User: How does this starting nanobody sit on its target, a MarR family DNA-binding transcriptional regulator from Terriglobus?

Target: MFCYCAQARRLARVLTARYDMALAPADLTAAQFETLSLLQAVGTSTGRVLAERLLLSKTTLSRNVKPLIDAGLISARQGDEDARQTLYVLATKGRQRLAKALPLWQAAHNASLEMLGASAAPSQHALQQMTQALR

Starting binder: EVQLVESGGGVVQPGGSLRLSCAASGFFIYLIDMSWVRQAPGKGPEWVSSISDDGGSTYYADSVKGRFTISRDNSKNTLYLQMNSLRPEDTALYYCARERLYEPNSFKKSSQGTLVTVSS

In silico complex, binder last:
């Protein structure tokens, strides 16, 4: 019954539930928050590169981005040099939503640190090391 | 809002060491590659070092290879540059830069930086 994959998926469900609930007042899921955060960090990007950085399939990224475009949080346009490329950029409304979400995220993060106590730092280090080694 | 705040600069003698820090806010550095860039008085910006998002790959300009070490602590959202065996030609304003995916090779200064002066 035990395996790394099963344990990671259980942890992901626990954390996703906690962060989805914390971010709900800003009308963002944890996945949407991560996508907007990446666009804020990098600026304009293609869907392919966003998927690579988020470790998502192209299909999963497309599903995640569509509601964000429909809500006006992300703008999409064709590339100047390659019209087959779609370029995504964080819209003004998206920046505003992310600013509203950030303190909610911070509160959930701080609550998690408190619950983990002395385990918080070693746990974060282990998650980073596993992701680096296995990707 | 995206912010990068550098610290750890100062005046040091040739052969000395300094450790620079770059604290990021408004975004999570674990999502992107990060770089150090320096600008000497009266010169254009010079790329110094880069580190991949997961820390697995590091890159250095030939002028600093073997003397400087880039690192990151994603849990503190902070980038570091350990500078050893400093030389007068290392005197410059040092700043960190985040990856810009659509604008490759653009290391735009978005912070004040931290001044390193290497002199007797």

Model: The structures and binding outcomes here are all predicted, not measured. Numbering runs sequentially along each chain, without an antibody scheme.

The binder's first loop lies against target helices: Phe28 meets target Phe33, Ser37 and Trp105, Leu31 meets target Ser37 and Leu38, and Ile32 meets target Ala41 and Val42. In the third loop, Leu101 rests on target Val42 and Val49. Salt bridges join binder Asp33 and Glu99 to target Arg53, and binder Asp53 and Asp54 to target Arg135. This design is the first running best, and every edit is to the binder.

User: Would swapping the running best for the p.Asp53Gln variant improve our hit?

Model: No, it's predicted to be a lateral change. The aspartate's salt bridge to target Arg135 gives way to glutamine packing against target Arg53, perhaps an even trade. The edit is not kept.

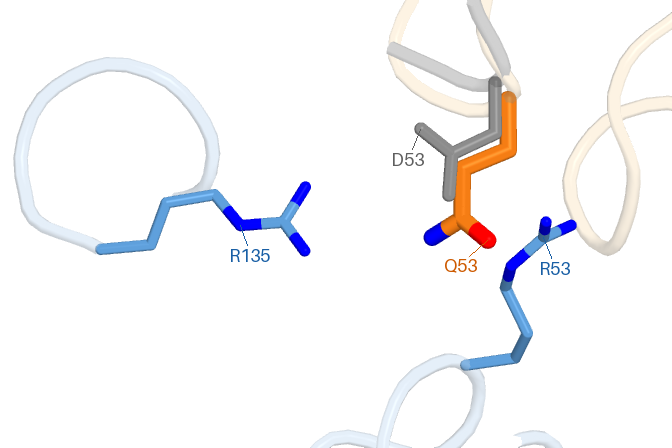
The p.Asp53Gln edit, with the old side chain gray, the new one orange, and target Arg53 and Arg135 blue. Throughout, dashed lines are the polar contacts of just the one model drawn; the text counts only contacts that most of the models share.

User: Any binding penalty or bonus from p.Phe28Arg?

Model: A predicted penalty, so Phe28 stays. The ring nestles against target Phe33, Ser37 and Trp105, whereas arginine only grazes target Leu102 and Gln106. Binder Asp33 and Asp53 also lose their salt bridges. This largely aromatic patch probably suits a ring better than a flexible, charged chain.

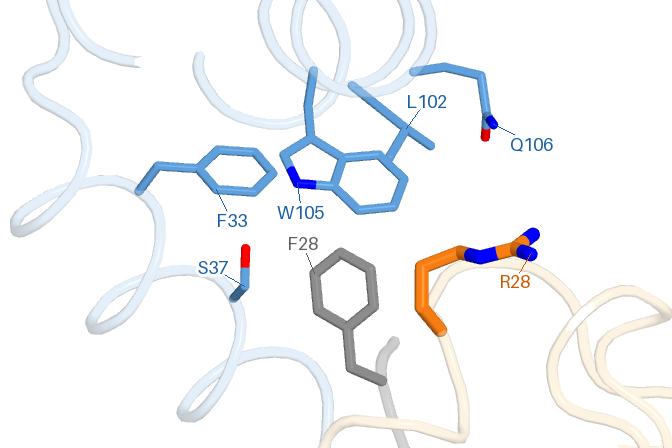
The p.Phe28Arg edit with target Phe33, Ser37, Leu102, Trp105 and Gln106.

User: Characterise the binding outcome of p.Arg100Gln.

Model: Essentially unchanged binding is expected, and Arg100 stays. Arginine hydrogen-bonds to the backbone of target Val42, which glutamine scarcely reaches. A new hydrogen bond from binder Arg98 to the backbone of target Gln40 may compensate.

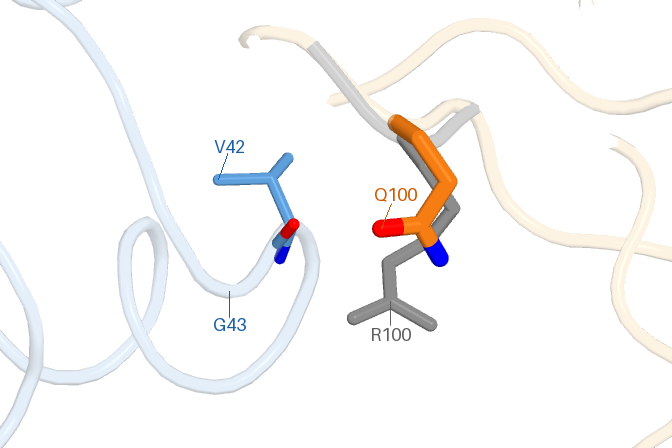
The p.Arg100Gln edit beside target Val42 and Gly43.

User: With p.Gly55Ser, does the binder hold onto the target any differently?

Model: Not really; the modelled hold is about the same, and the edit is dropped. Glycine only brushes target Gln132, and serine finds no lasting partner, suggesting a peripheral position.

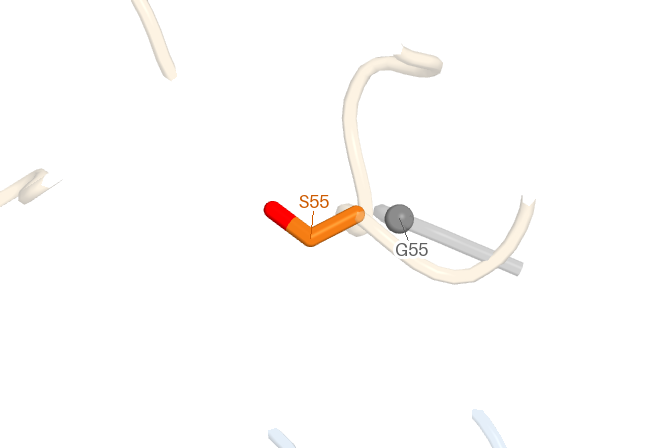
The p.Gly55Ser edit, with no target residue close enough to draw.

User: Does p.Asp53Tyr leave binding unchanged?

Model: No, predicted binding goes up, making this the running best. Tyrosine replaces the salt bridge to target Arg135 with a hydrogen bond and lies against target Arg53. Elsewhere, binder Leu31 and Asn74 gain hydrogen bonds to target Arg53 and Gln128, respectively, while binder Asp33 loses its salt bridge. Aromatic rings pair well with arginine's flat, charged end, which may be what glutamine lacks here.

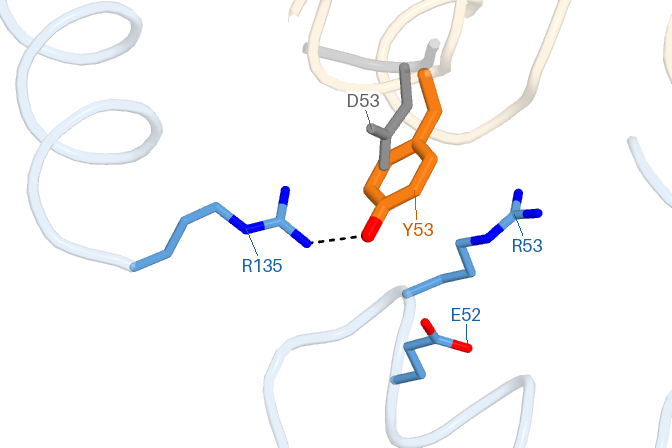
The p.Asp53Tyr edit with target Glu52, Arg53 and Arg135.

User: Would adding p.Leu101Phe to the running best improve our hit?

Model: Yes, a computed improvement, carried forward alongside Tyr53. Leucine now touches target Val42, Ser45 and Val49. Phenylalanine keeps these, reaches target Leu38 and Arg53, and adds a backbone-to-backbone hydrogen bond with Val42. The larger ring seems to fill this mostly nonpolar surface more completely.

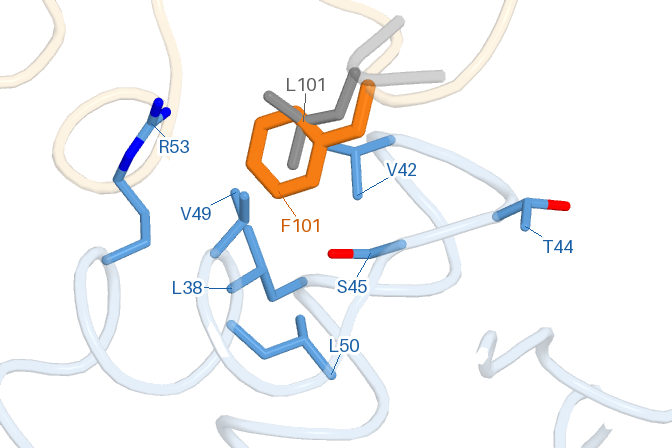
The p.Leu101Phe edit among target Leu38, Val42, Ser45, Val49 and Arg53.

User: Any binding penalty or bonus from p.Ile32Trp?

Model: A large predicted penalty, so Ile32 stays. Isoleucine sits against target Val42, but the tryptophan variant cannot be placed reliably. The bulky ring may not fit, though there are no dependable new contacts to confirm that.

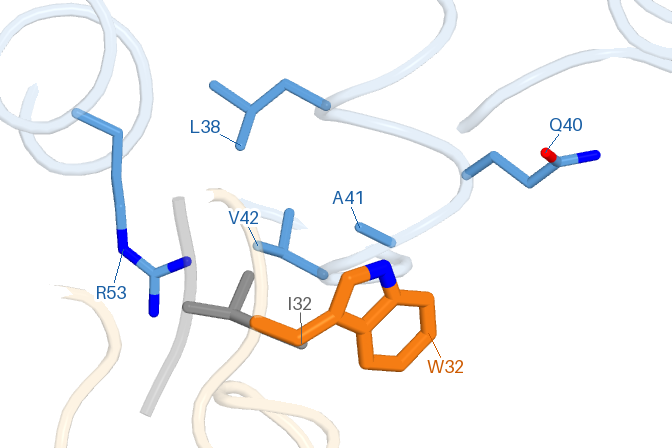
The p.Ile32Trp edit with target Leu38, Gln40, Ala41, Val42 and Arg53.

User: Characterise the binding outcome of p.Tyr53Phe.

Model: Binding is modelled as about unchanged, and Tyr53 stays. Phenylalanine keeps tyrosine's packing against target Arg53 but loses its contact with target Arg135. That suggests the ring matters more than the hydroxyl.

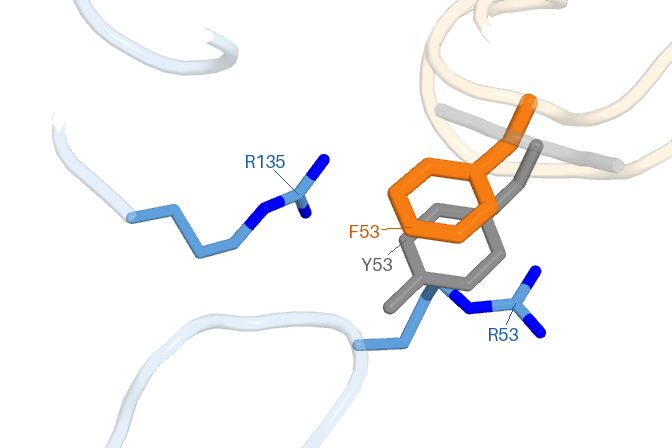
The p.Tyr53Phe edit beside target Arg53 and Arg135.

User: If we swap in p.Glu99Leu, does the binder hold on any differently?

Model: Yes, it is predicted to lose much of its hold, so Glu99 stays. Glutamate forms a salt bridge with target Arg53, while leucine makes no consistent contact. Binder Phe101 also loses packing against target Val42 and Arg53, and binder Tyr102 loses its backbone hydrogen bond to target Thr44. The binder's Asp33 salt bridge returns without rescuing the design. Glu99 probably both pairs with the charge and positions the third loop.

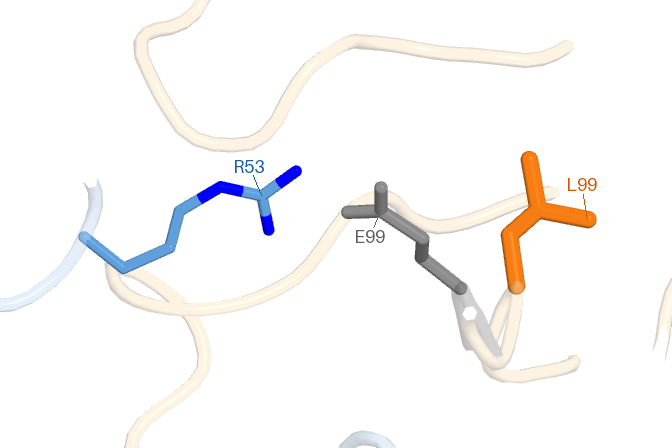
The p.Glu99Leu edit beside target Arg53.

User: Does p.Ile29Met leave binding unchanged?

Model: No, computed binding goes up, and Met29 joins the running best. Neither side chain steadily touches the target, so direct contacts don't explain this step. The first loop may settle differently: binder Phe28 and Leu31 now reach target Glu34, while binder Ile32 leaves target Val42. Binder Glu1 also gains a backbone hydrogen bond to target Gln40.

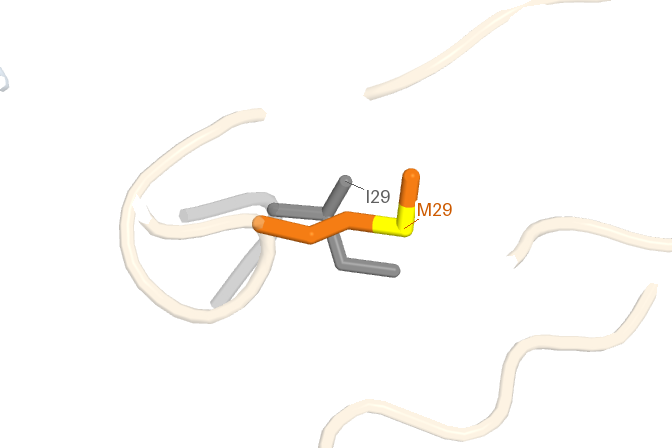
The p.Ile29Met edit, with no target residue near enough to show.

User: Would swapping the running best for the p.Tyr53Leu variant improve our hit?

Model: No, a large predicted setback, and Tyr53 stays. Leucine still touches target Arg53 but gives up tyrosine's packing and hydrogen bond with target Arg135. The hydrogen bonds from binder Glu1 and Asn74 also go. Since phenylalanine manages without Arg135, the missing aromatic ring is the likelier cause.

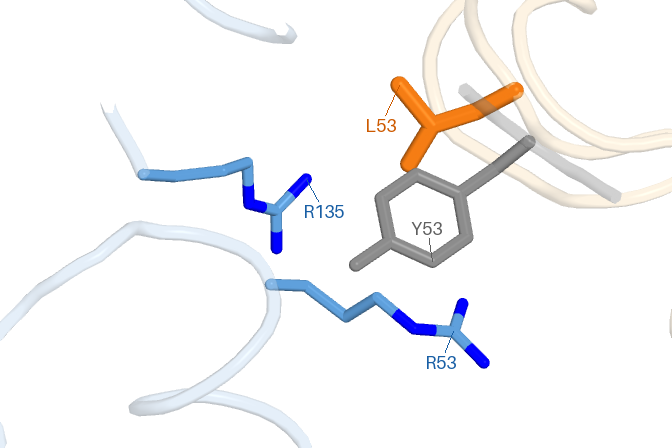
The p.Tyr53Leu edit with target Arg53 and Arg135.

User: Any binding penalty or bonus from p.Asp33Thr?

Model: No penalty is expected, and no bonus either, so Asp33 stays. By this step the aspartate only skims target Arg53, as does threonine, so there is apparently little to lose.

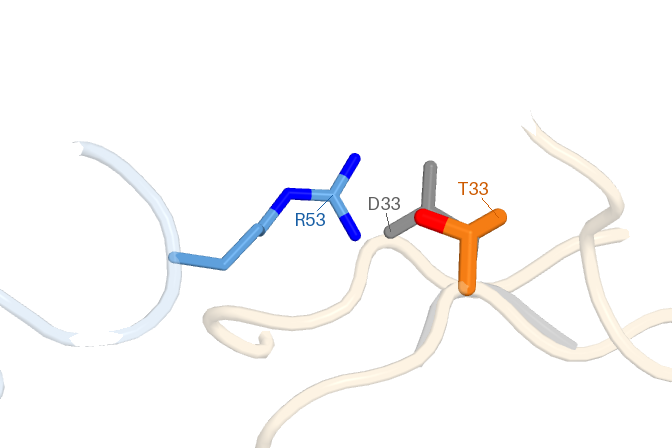
The p.Asp33Thr edit near target Arg53.

User: Characterise the binding outcome of p.Phe101Gln.

Model: Impaired binding is predicted, and Phe101 stays. Glutamine preserves the backbone hydrogen bond and the contacts with target Val42, Ser45 and Val49, but misses target Leu38 and Arg53. Leucine misses those too, supporting the idea that the ring's broader coverage matters.

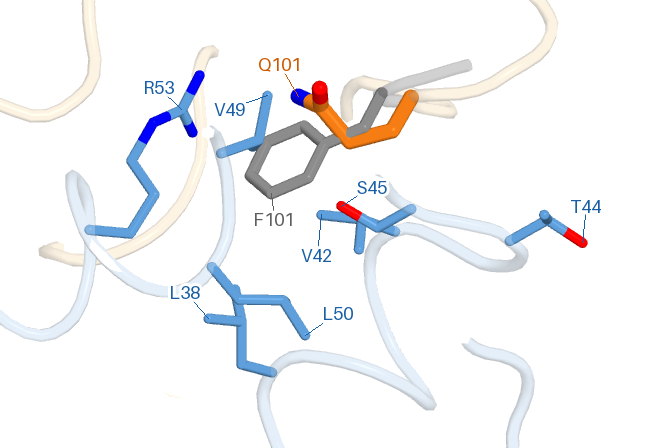
The p.Phe101Gln edit among target Leu38, Val42, Ser45, Val49 and Arg53.

User: With p.Leu31Tyr, does the binder hold onto the target any differently?

Model: Yes, its modelled hold is far weaker, so Leu31 stays. Tyrosine retains leucine's contacts with target Glu34, Leu38, Arg53 and Leu54, even adding a hydrogen bond to Glu34. However, binder Glu1 and Val2 lose contacts with target Gln40, and binder Phe28 with target Glu34. The larger side chain may displace its neighbours, though its own contacts don't explain so large a drop.

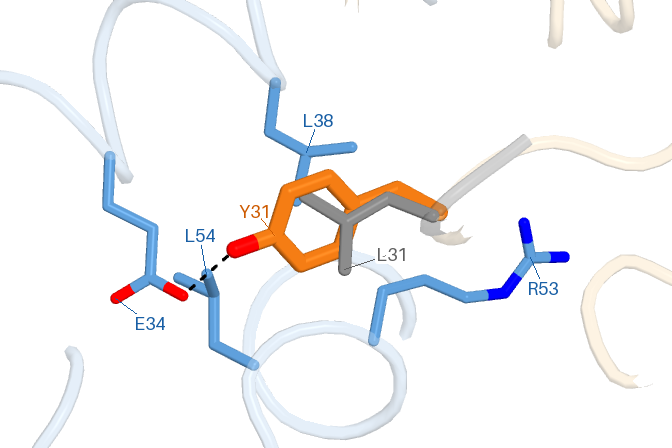
The p.Leu31Tyr edit with target Glu34, Leu38, Arg53 and Leu54.

User: Does p.Leu31His leave binding unchanged?

Model: No, predicted binding goes down, and the edit is dropped. Histidine keeps target Leu38 and Arg53 but trades target Glu34 and Leu54 for Ala41 and a hydrogen bond to Ser37. Binder Glu1 and Gly26 lose their hydrogen bonds to target Gln40. As with tyrosine, a ring bearing polar atoms seems to fit less well than leucine.

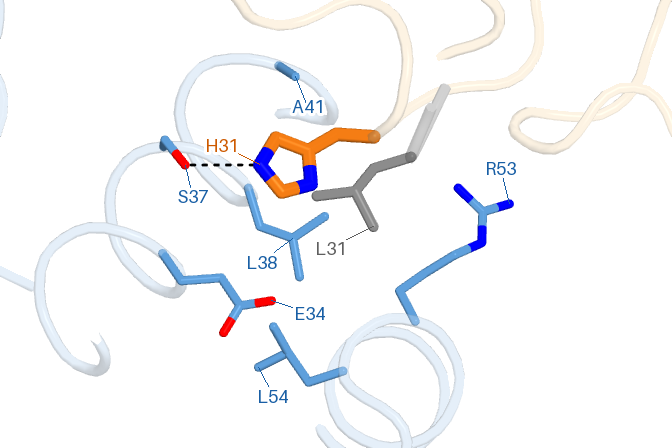
The p.Leu31His edit with target Glu34, Ser37, Leu38, Ala41, Arg53 and Leu54.

User: Which design is best overall?

Model: The one carrying p.Ile29Met + p.Asp53Tyr + p.Leu101Phe. It is predicted to bind far better than the start, with a confidently modelled interface.

Final binder: EVQLVESGGGVVQPGGSLRLSCAASGFFMYLIDMSWVRQAPGKGPEWVSSISYDGGSTYYADSVKGRFTISRDNSKNTLYLQMNSLRPEDTALYYCARERFYEPNSFKKSSQGTLVTVSS

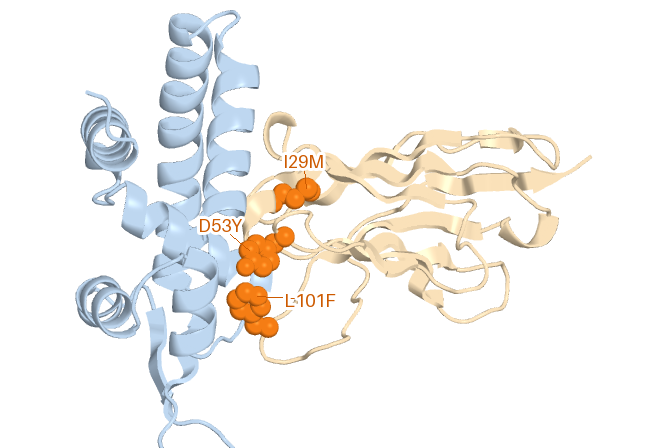
The final complex, with the target pale blue, the binder pale orange and the side chains changed from the start as orange spheres.

User: What does this target want from a binder?

Model: The predictions favor aromatic rings at three binder positions: Phe28 against target Phe33 and Trp105, tyrosine or phenylalanine at 53 against target Arg53, and Phe101 across target Leu38, Val42, Val49 and Arg53. They also favor an acidic binder Glu99 paired with target Arg53, aliphatic side chains at binder 31 and 32, and methionine at binder 29, whose benefit appears indirect. The edits tried at binder 33, 55 and 100 make little difference.

They argue against replacing those rings with arginine at 28, leucine at 53 or glutamine at 101, against leucine at 99, and against tyrosine or histidine at 31 or tryptophan at 32. At 31, a well-fitting nonpolar side chain appears to be worth more than an extra hydrogen bond.